Substitutions in a minibinder designed against a Mycobacteriales heme-degrading domain-containing protein

The starting design was a 91-residue minibinder that laid a sheet of β-strands across helices and loops of its target, a heme-degrading domain-containing protein from Mycobacteriales. All structures and binding outcomes described here came from computational prediction, not from measurement.

Target sequence: MELPTDSSGWLELFESVLAEENTIDFDRFTYDDAWDLGTAMASRAVASSLPVAIAIHFGEQKVFHRALSGSSATNDDWLMRKFRAVAKHNCSSFAMACKHRASDSDYFVEGGYDPAFIALAGGAVPLRVRGSLIGAVGVSGLAGEDDHRFVVDALLAFRR

Starting design: MKKIKEIELENEELKELAQELIDELLDEEMKSGFDFEFEVELKDGSLVAVFAEKYNTKTYLASVTLFYKDKIYIFKVNKKGEVKLTIYKKN

Backbone model:
Amino acid sequence: MELPTDSSGWLELFESVLAEENTIDFDRFTYDDAWDLGTAMASRAVASSLPVAIAIHFGEQKVFHRALSGSSATNDDWLMRKFRAVAKHNCSSFAMACKHRASDSDYFVEGGYDPAFIALAGGAVPLRVRGSLIGAVGVSGLAGEDDHRFVVDALLAFRR
Amino acid sequence: MKKIKEIELENEELKELAQELIDELLDEEMKSGFDFEFEVELKDGSLVAVFAEKYNTKTYLASVTLFYKDKIYIFKVNKKGEVKLTIYKKN
């Protein structure tokens, strides 16, 4: 993937990322679907020997988690902070990273956000049922854009 | 904004780590938009979680975030290698 080199490029990527993830919507998403999606993601990560942690949350409830060899508790901390970005902003953590990189403004200072609780790094994507945000799907362990792509590709493959 | 060597920090190893990361991010061969999350163990066994990202706004080229003990250090770096440091205390 070719990443932007200036603010206008980051804004264009933000819009493209947001448009793609907004096509991902389910008529229903059950606890069993979370297991099926999560195990499919884990199988893909194992096949490529990715040192990642994978999680799916319904709101505050952890409904799937798999840590692969090479990951650590730090990855779980990153996942939580990325999920909070999704919950706060109603878009992927990568979309927010792109938006942030398009600007000289300081997200944490000017927005009053706490970097201990929210991270603007790719890897968490909204989980939506009939347009409603019910949770998030995420991965931590790769570069932010690769974490994001992994999750979106898994969701697109799983979409009913 | 100052060079990182002019900034006082309670841990010199943390300052050295930040400088090394900033030098890497300033390398022209490092792609814009690239970011890293990883963990470093200091000599005393304590852990630093790192998030480093390279981007290119009018003012800033990159940022480095260090999670160390009860504090979070955010260095925003300009094209001259000068930093604006903001420190947060975890609850």

The binder's first two strands met target T74, W78, K82 and R101, and its later strands lay against target R81, F108, P115 and A116. Binder loops reached target P4, T5, S103 and D104. Each mutant was made from, and compared with, the best design so far, called the template. Substituted positions always belong to the binder.

The first mutant combined E to Q at position 37, Y to F at position 55 and T to W at position 57. E37 had rested on target W78, paired with K82 and hydrogen-bonded to S140. Y55 had lain against target R101, and T57 had touched S103 and hydrogen-bonded to D104. The combination was predicted to be severely damaging. No reliable binding mode emerged, and although each substitution removed a charge or a hydroxyl, none could be singled out.

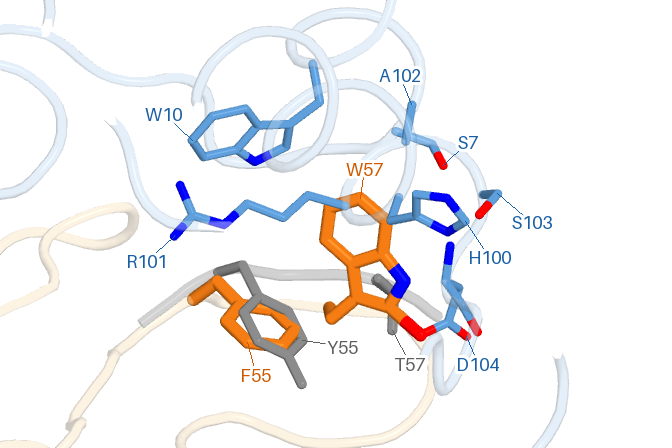
T to W at position 57 and Y to F at position 55 near target W10, R101, S103 and D104, with old side chains gray, new ones orange and target residues blue. These views use one predicted model apiece and draw its polar contacts as dashes; a bond that most other predictions lack is treated as absent in the text.

E to G at position 39 removed a side chain that had hydrogen-bonded to target T74. Predicted binding was reduced, and the binder could not be placed with confidence. The missing bond may have mattered, as may glycine's tendency to loosen a strand.

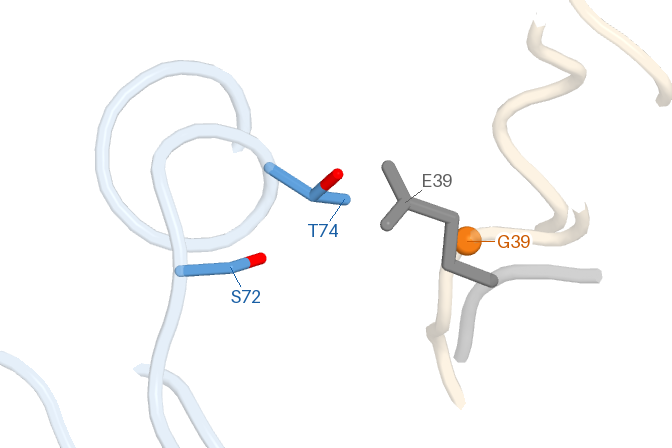
E to G at position 39, with target S72 and T74.

Next came F to L at position 67, I to V at position 74 and N to D at position 91. F67 had packed against target W78 and R81, I74 had met F108 and P115, and N91 had only grazed D114. The mutant was inferior by the score. Its placement was uncertain, but shrinking two hydrophobic side chains plausibly thinned the packing.

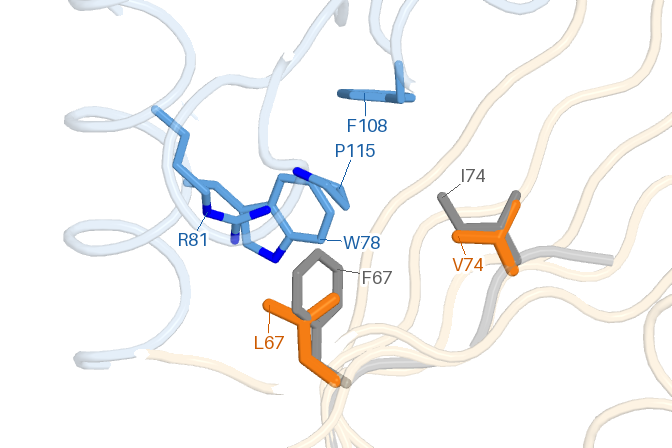
F to L at position 67 and I to V at position 74, with target W78, R81, F108 and P115.

F to H at position 51 replaced a ring that had touched target W78 and A121. This was predicted to be beneficial, and the mutant became the template. H51 kept the W78 contact but not A121. Binder F34 settled against target L3, W10 and F94, while polar links to target P4, T5 and R101 were lost. A smaller, more polar ring may have suited a site flanked by charged residues, though the contacts gave no clear explanation.

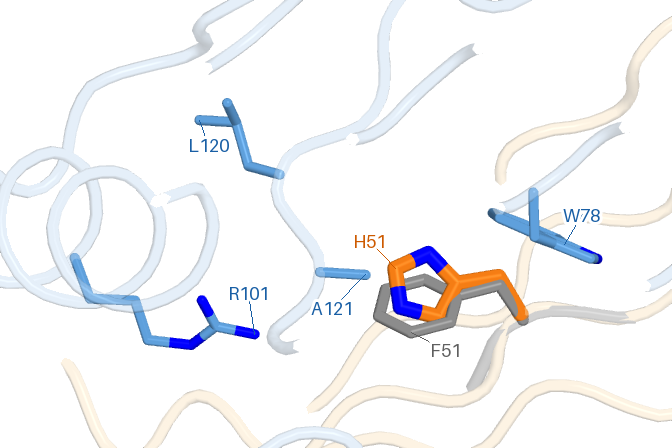
F to H at position 51, with target W78, R101, L120 and A121.

F to K at position 36, V to A at position 40 and Y to W at position 88 were made together. F36 had leaned on target A143, V40 had no persistent partner, and Y88 had touched target P115. The set was predicted to boost binding and was carried forward. W88 spanned target F108, V109 and P115, whereas K36 only skimmed the target and A40 made no lasting contact. Binder S32 regained its hold on target P4 and T5, and F34 lost its new packing. The broader indole plausibly covered the hydrophobic patch better, but it was not tested alone.

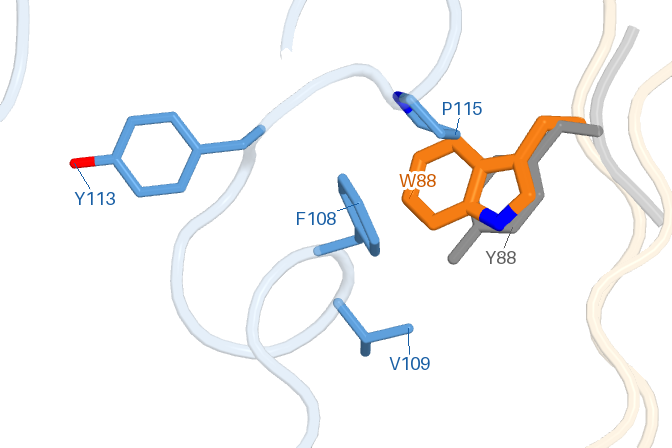
Y to W at position 88, with target F108, V109, Y113 and P115.

T to W at position 65 enlarged a strand residue that had made no consistent contact with the target. It was predicted to be strongly deleterious. W65 reached target F108 and P115, but binder I74 lost both, and binder D35 lost its backbone hydrogen bond to target G144. The indole apparently displaced existing packing instead of adding to it.

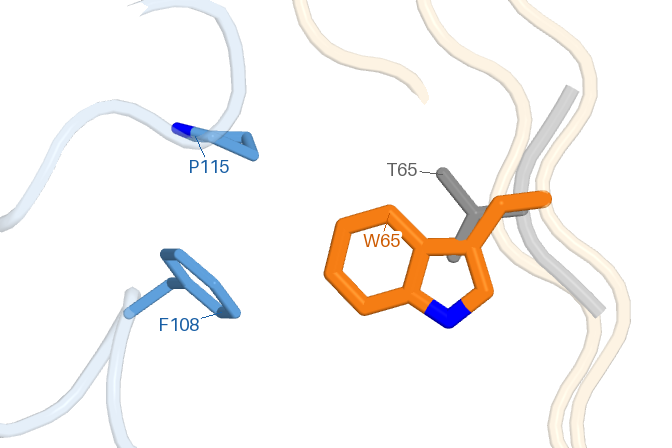
T to W at position 65, with target F108 and P115.

Another mutant carried K to R at position 76, T to H at position 86 and N to M at position 91. The old residues had only brushed the target: K76 at H100 and D104 to D106, T86 at V109, and N91 at D114. Predicted binding was improved, and all three substitutions entered the template. R76 hydrogen-bonded to the backbone of target S103, D104 and S105, H86 packed against V109, and M91 had no stable partner. Arginine's multiple hydrogen-bond donors suit a loop with exposed carbonyls, although the gain could be assigned only to the set.

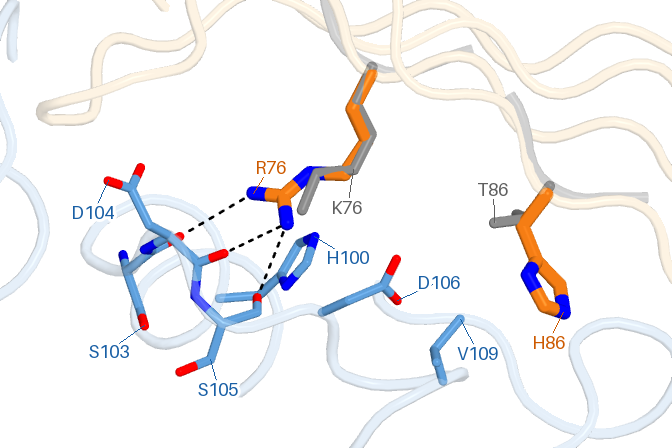
K to R at position 76 and T to H at position 86, with target H100, S103 to D106 and V109.

G to L at position 33 added a side chain where the binder had passed lightly over target L3, W10, R101 and E145. It was predicted to diminish binding sharply. L33 packed against target M1, L3, W10 and F94, but binder S32 let go of target P4 and T5, and binder D35 lost its salt bridge to target R101. Leucine seemed to rearrange the target's N-terminal segment at the expense of established contacts.

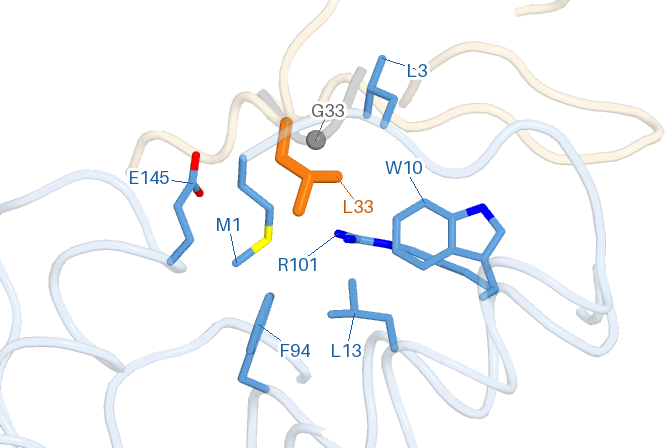
G to L at position 33, with target M1, L3, W10, F94, R101 and E145.

K to R at position 58 altered a loop residue at the fringe of target S7 and D104. The mutant was inferior by the score. R58 remained just as peripheral, and binder Y60 came away from target D104, which hinted at a shift in the loop but did not fully explain the result.

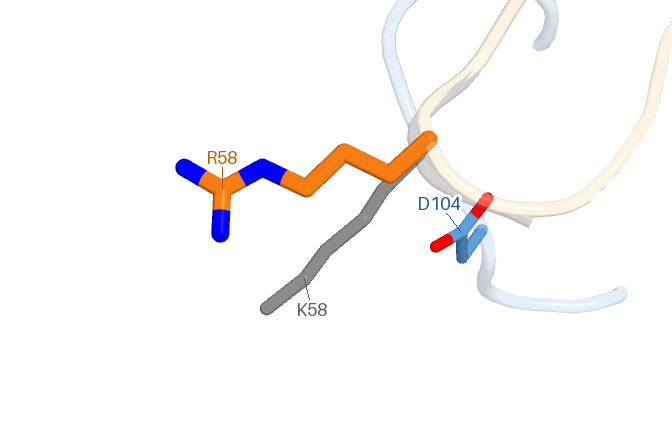
K to R at position 58, with target D104.

S to F at position 32, G to W at position 33 and W to V at position 88 followed. S32 had hydrogen-bonded to the target P4 backbone and touched T5, G33 had made only glancing contacts, and W88 had covered target F108, V109 and P115. The combination was predicted to be neutral, and the template was kept. F32 had no regular partner, W33 lay against target E145, and V88 retained only P115. Binder F34 gained packing on target W10 and F94, perhaps offsetting these and other losses. Position 33 could therefore hold a large residue, at least in this context.

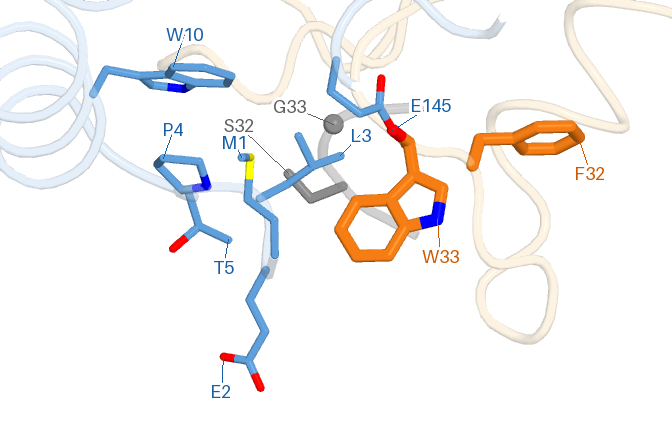
G to W at position 33 and S to F at position 32, with target M1 to T5, W10 and E145.

S to D at position 32 placed a charge on the residue that had engaged target P4 and T5. This was predicted to be deleterious. D32 still touched T5 but lost the bond to P4, and binder N56 lost a hydrogen bond to target S7. Since the P4 bond had also been absent from the neutral F32 mutant, the added charge may have contributed.

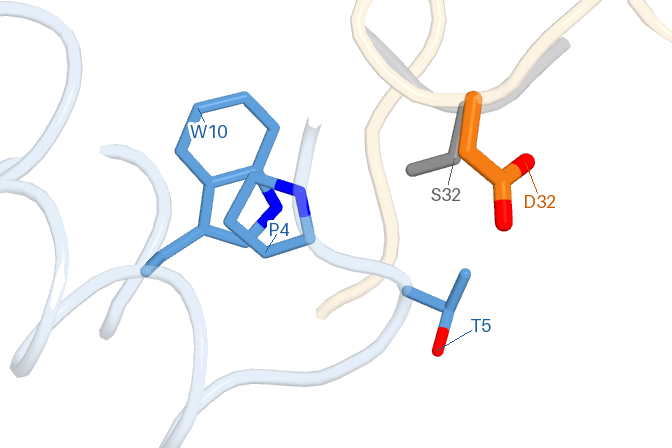
S to D at position 32, with target P4, T5 and W10.

F to L at position 67, the ring against target W78 and R81, was then tested alone. Predicted binding was greatly reduced. L67 no longer reached W78 and scarcely met R81. A flat aromatic face probably fitted the indole and the arginine side chain in a way that the shorter, branched leucine could not.

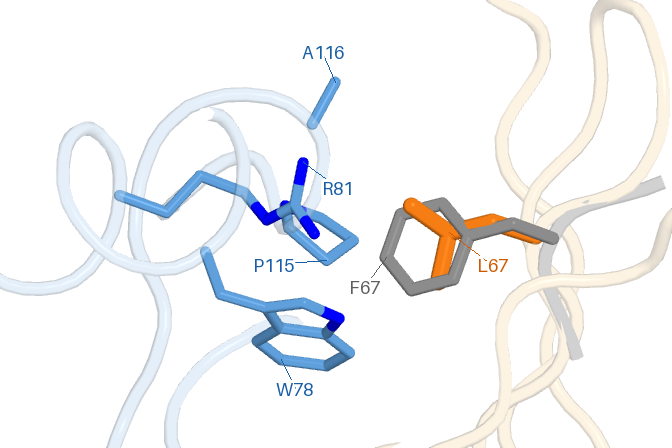
F to L at position 67, with target W78, R81, P115 and A116.

E to P at position 53 changed a strand residue that had formed a salt bridge with target R101. It was predicted to be highly damaging. P53 merely touched R101, and binder S32 and R76 lost backbone partners at target P4 and S105. Proline both removed the charge and probably distorted the strand, and these effects could not be separated.

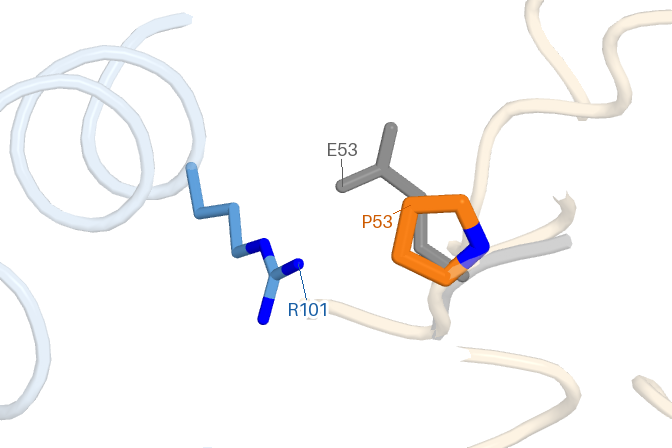
E to P at position 53, with target R101.

Y to K at position 55 replaced a ring that by now packed against both target W10 and R101. The mutant was far inferior by the score. K55 turned to pair with target D106, while binder contacts with target T5, G144 and W78 were lost elsewhere. A new salt bridge apparently could not replace the aromatic packing.

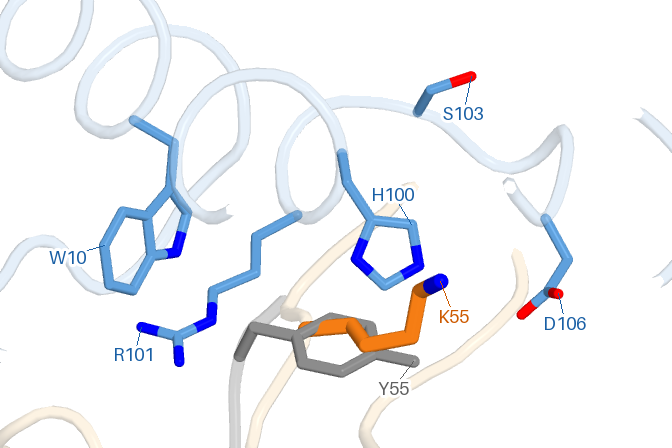
Y to K at position 55, with target W10, H100, R101, S103 and D106.

E to D at position 37, H to F at position 51 and Y to T at position 55 were then combined. E37 had met target W78 and K82, H51 had met W78, and Y55 had bridged W10 and R101. Together they were predicted to diminish binding severely. D37 hydrogen-bonded to W78 but lost the K82 salt bridge, F51 recovered A121, and T55 hardly reached either former partner. The shortened side chains and the reversal of an earlier gain could each have contributed.

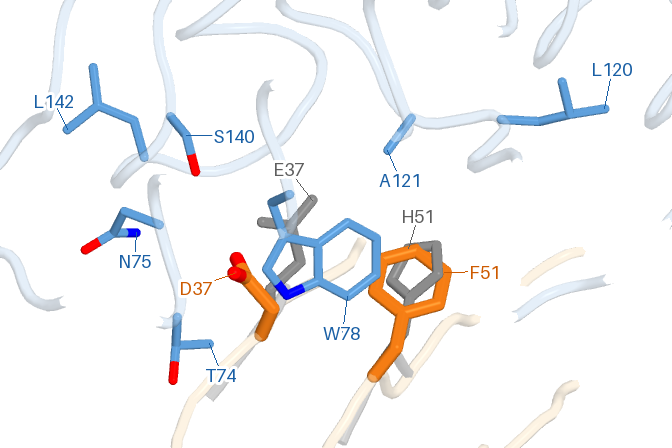
E to D at position 37 and H to F at position 51, with target T74, N75, W78, L120, A121, S140 and L142.

Y to L at position 55 put an aliphatic side chain in place of the ring against target W10 and R101. Predicted binding was again much reduced. L55 kept R101 but lost W10, and neighbouring binder N56 lost its backbone pairing with target S7. Hydrophobicity alone seemed insufficient, and the reach and flat shape of tyrosine probably mattered.

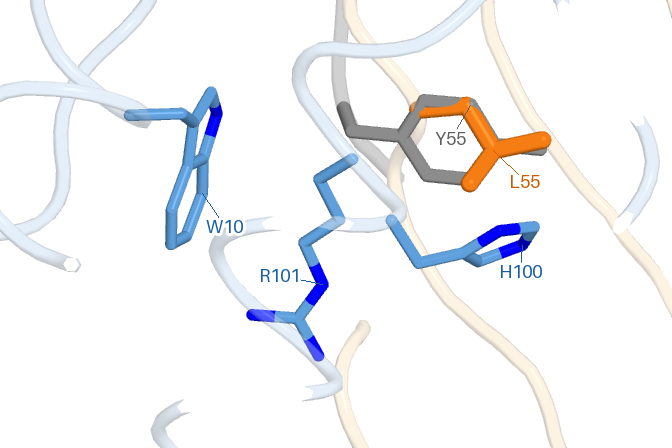
Y to L at position 55, with target W10, H100 and R101.

A to D at position 49 modified a strand residue with no sustained target contact. It was predicted to be advantageous and was adopted. D49 packed against target T74, despite lying near the like-charged D77. The longer side chain may have filled out the edge of the interface, but the contacts did not show why an acid was favored.

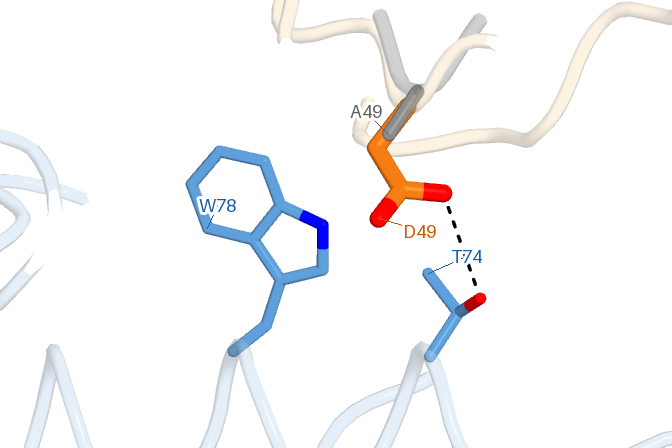
A to D at position 49, with target T74 and W78.

This last mutant was the best design overall, far superior to the start by the score and with a confidently modelled interface. Its substituted residues were K36, A40, D49, H51, R76, H86, W88 and M91.

Final design: MKKIKEIELENEELKELAQELIDELLDEEMKSGFDKEFEAELKDGSLVDVHAEKYNTKTYLASVTLFYKDKIYIFRVNKKGEVKLHIWKKM

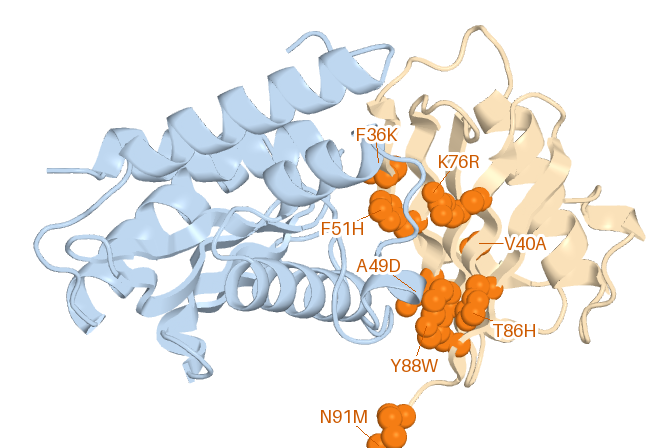
The whole final complex, with the target pale blue, the binder pale orange and side chains that differ from the start as orange spheres.

For this target, the predictions favored aromatic side chains at two binder positions: tyrosine at 55 against target W10 and R101, and phenylalanine at 67 against target W78 and R81. Histidine was preferred to phenylalanine at 51, beside target W78. They also favored glutamate at 53 for target R101, glutamate at 39 and aspartate at 49 near target T74, and serine over aspartate at 32. Support came only from combined substitutions for E37 at target K82, R76 at the target loop around D104, and I74, H86 and W88 on the target patch of F108, V109 and P115. The predictions disfavored non-aromatic residues at 55 or 67, glycine at 39, proline at 53 and arginine at 58, as well as leucine at 33 and tryptophan at 65, whose new contacts came at the cost of existing ones.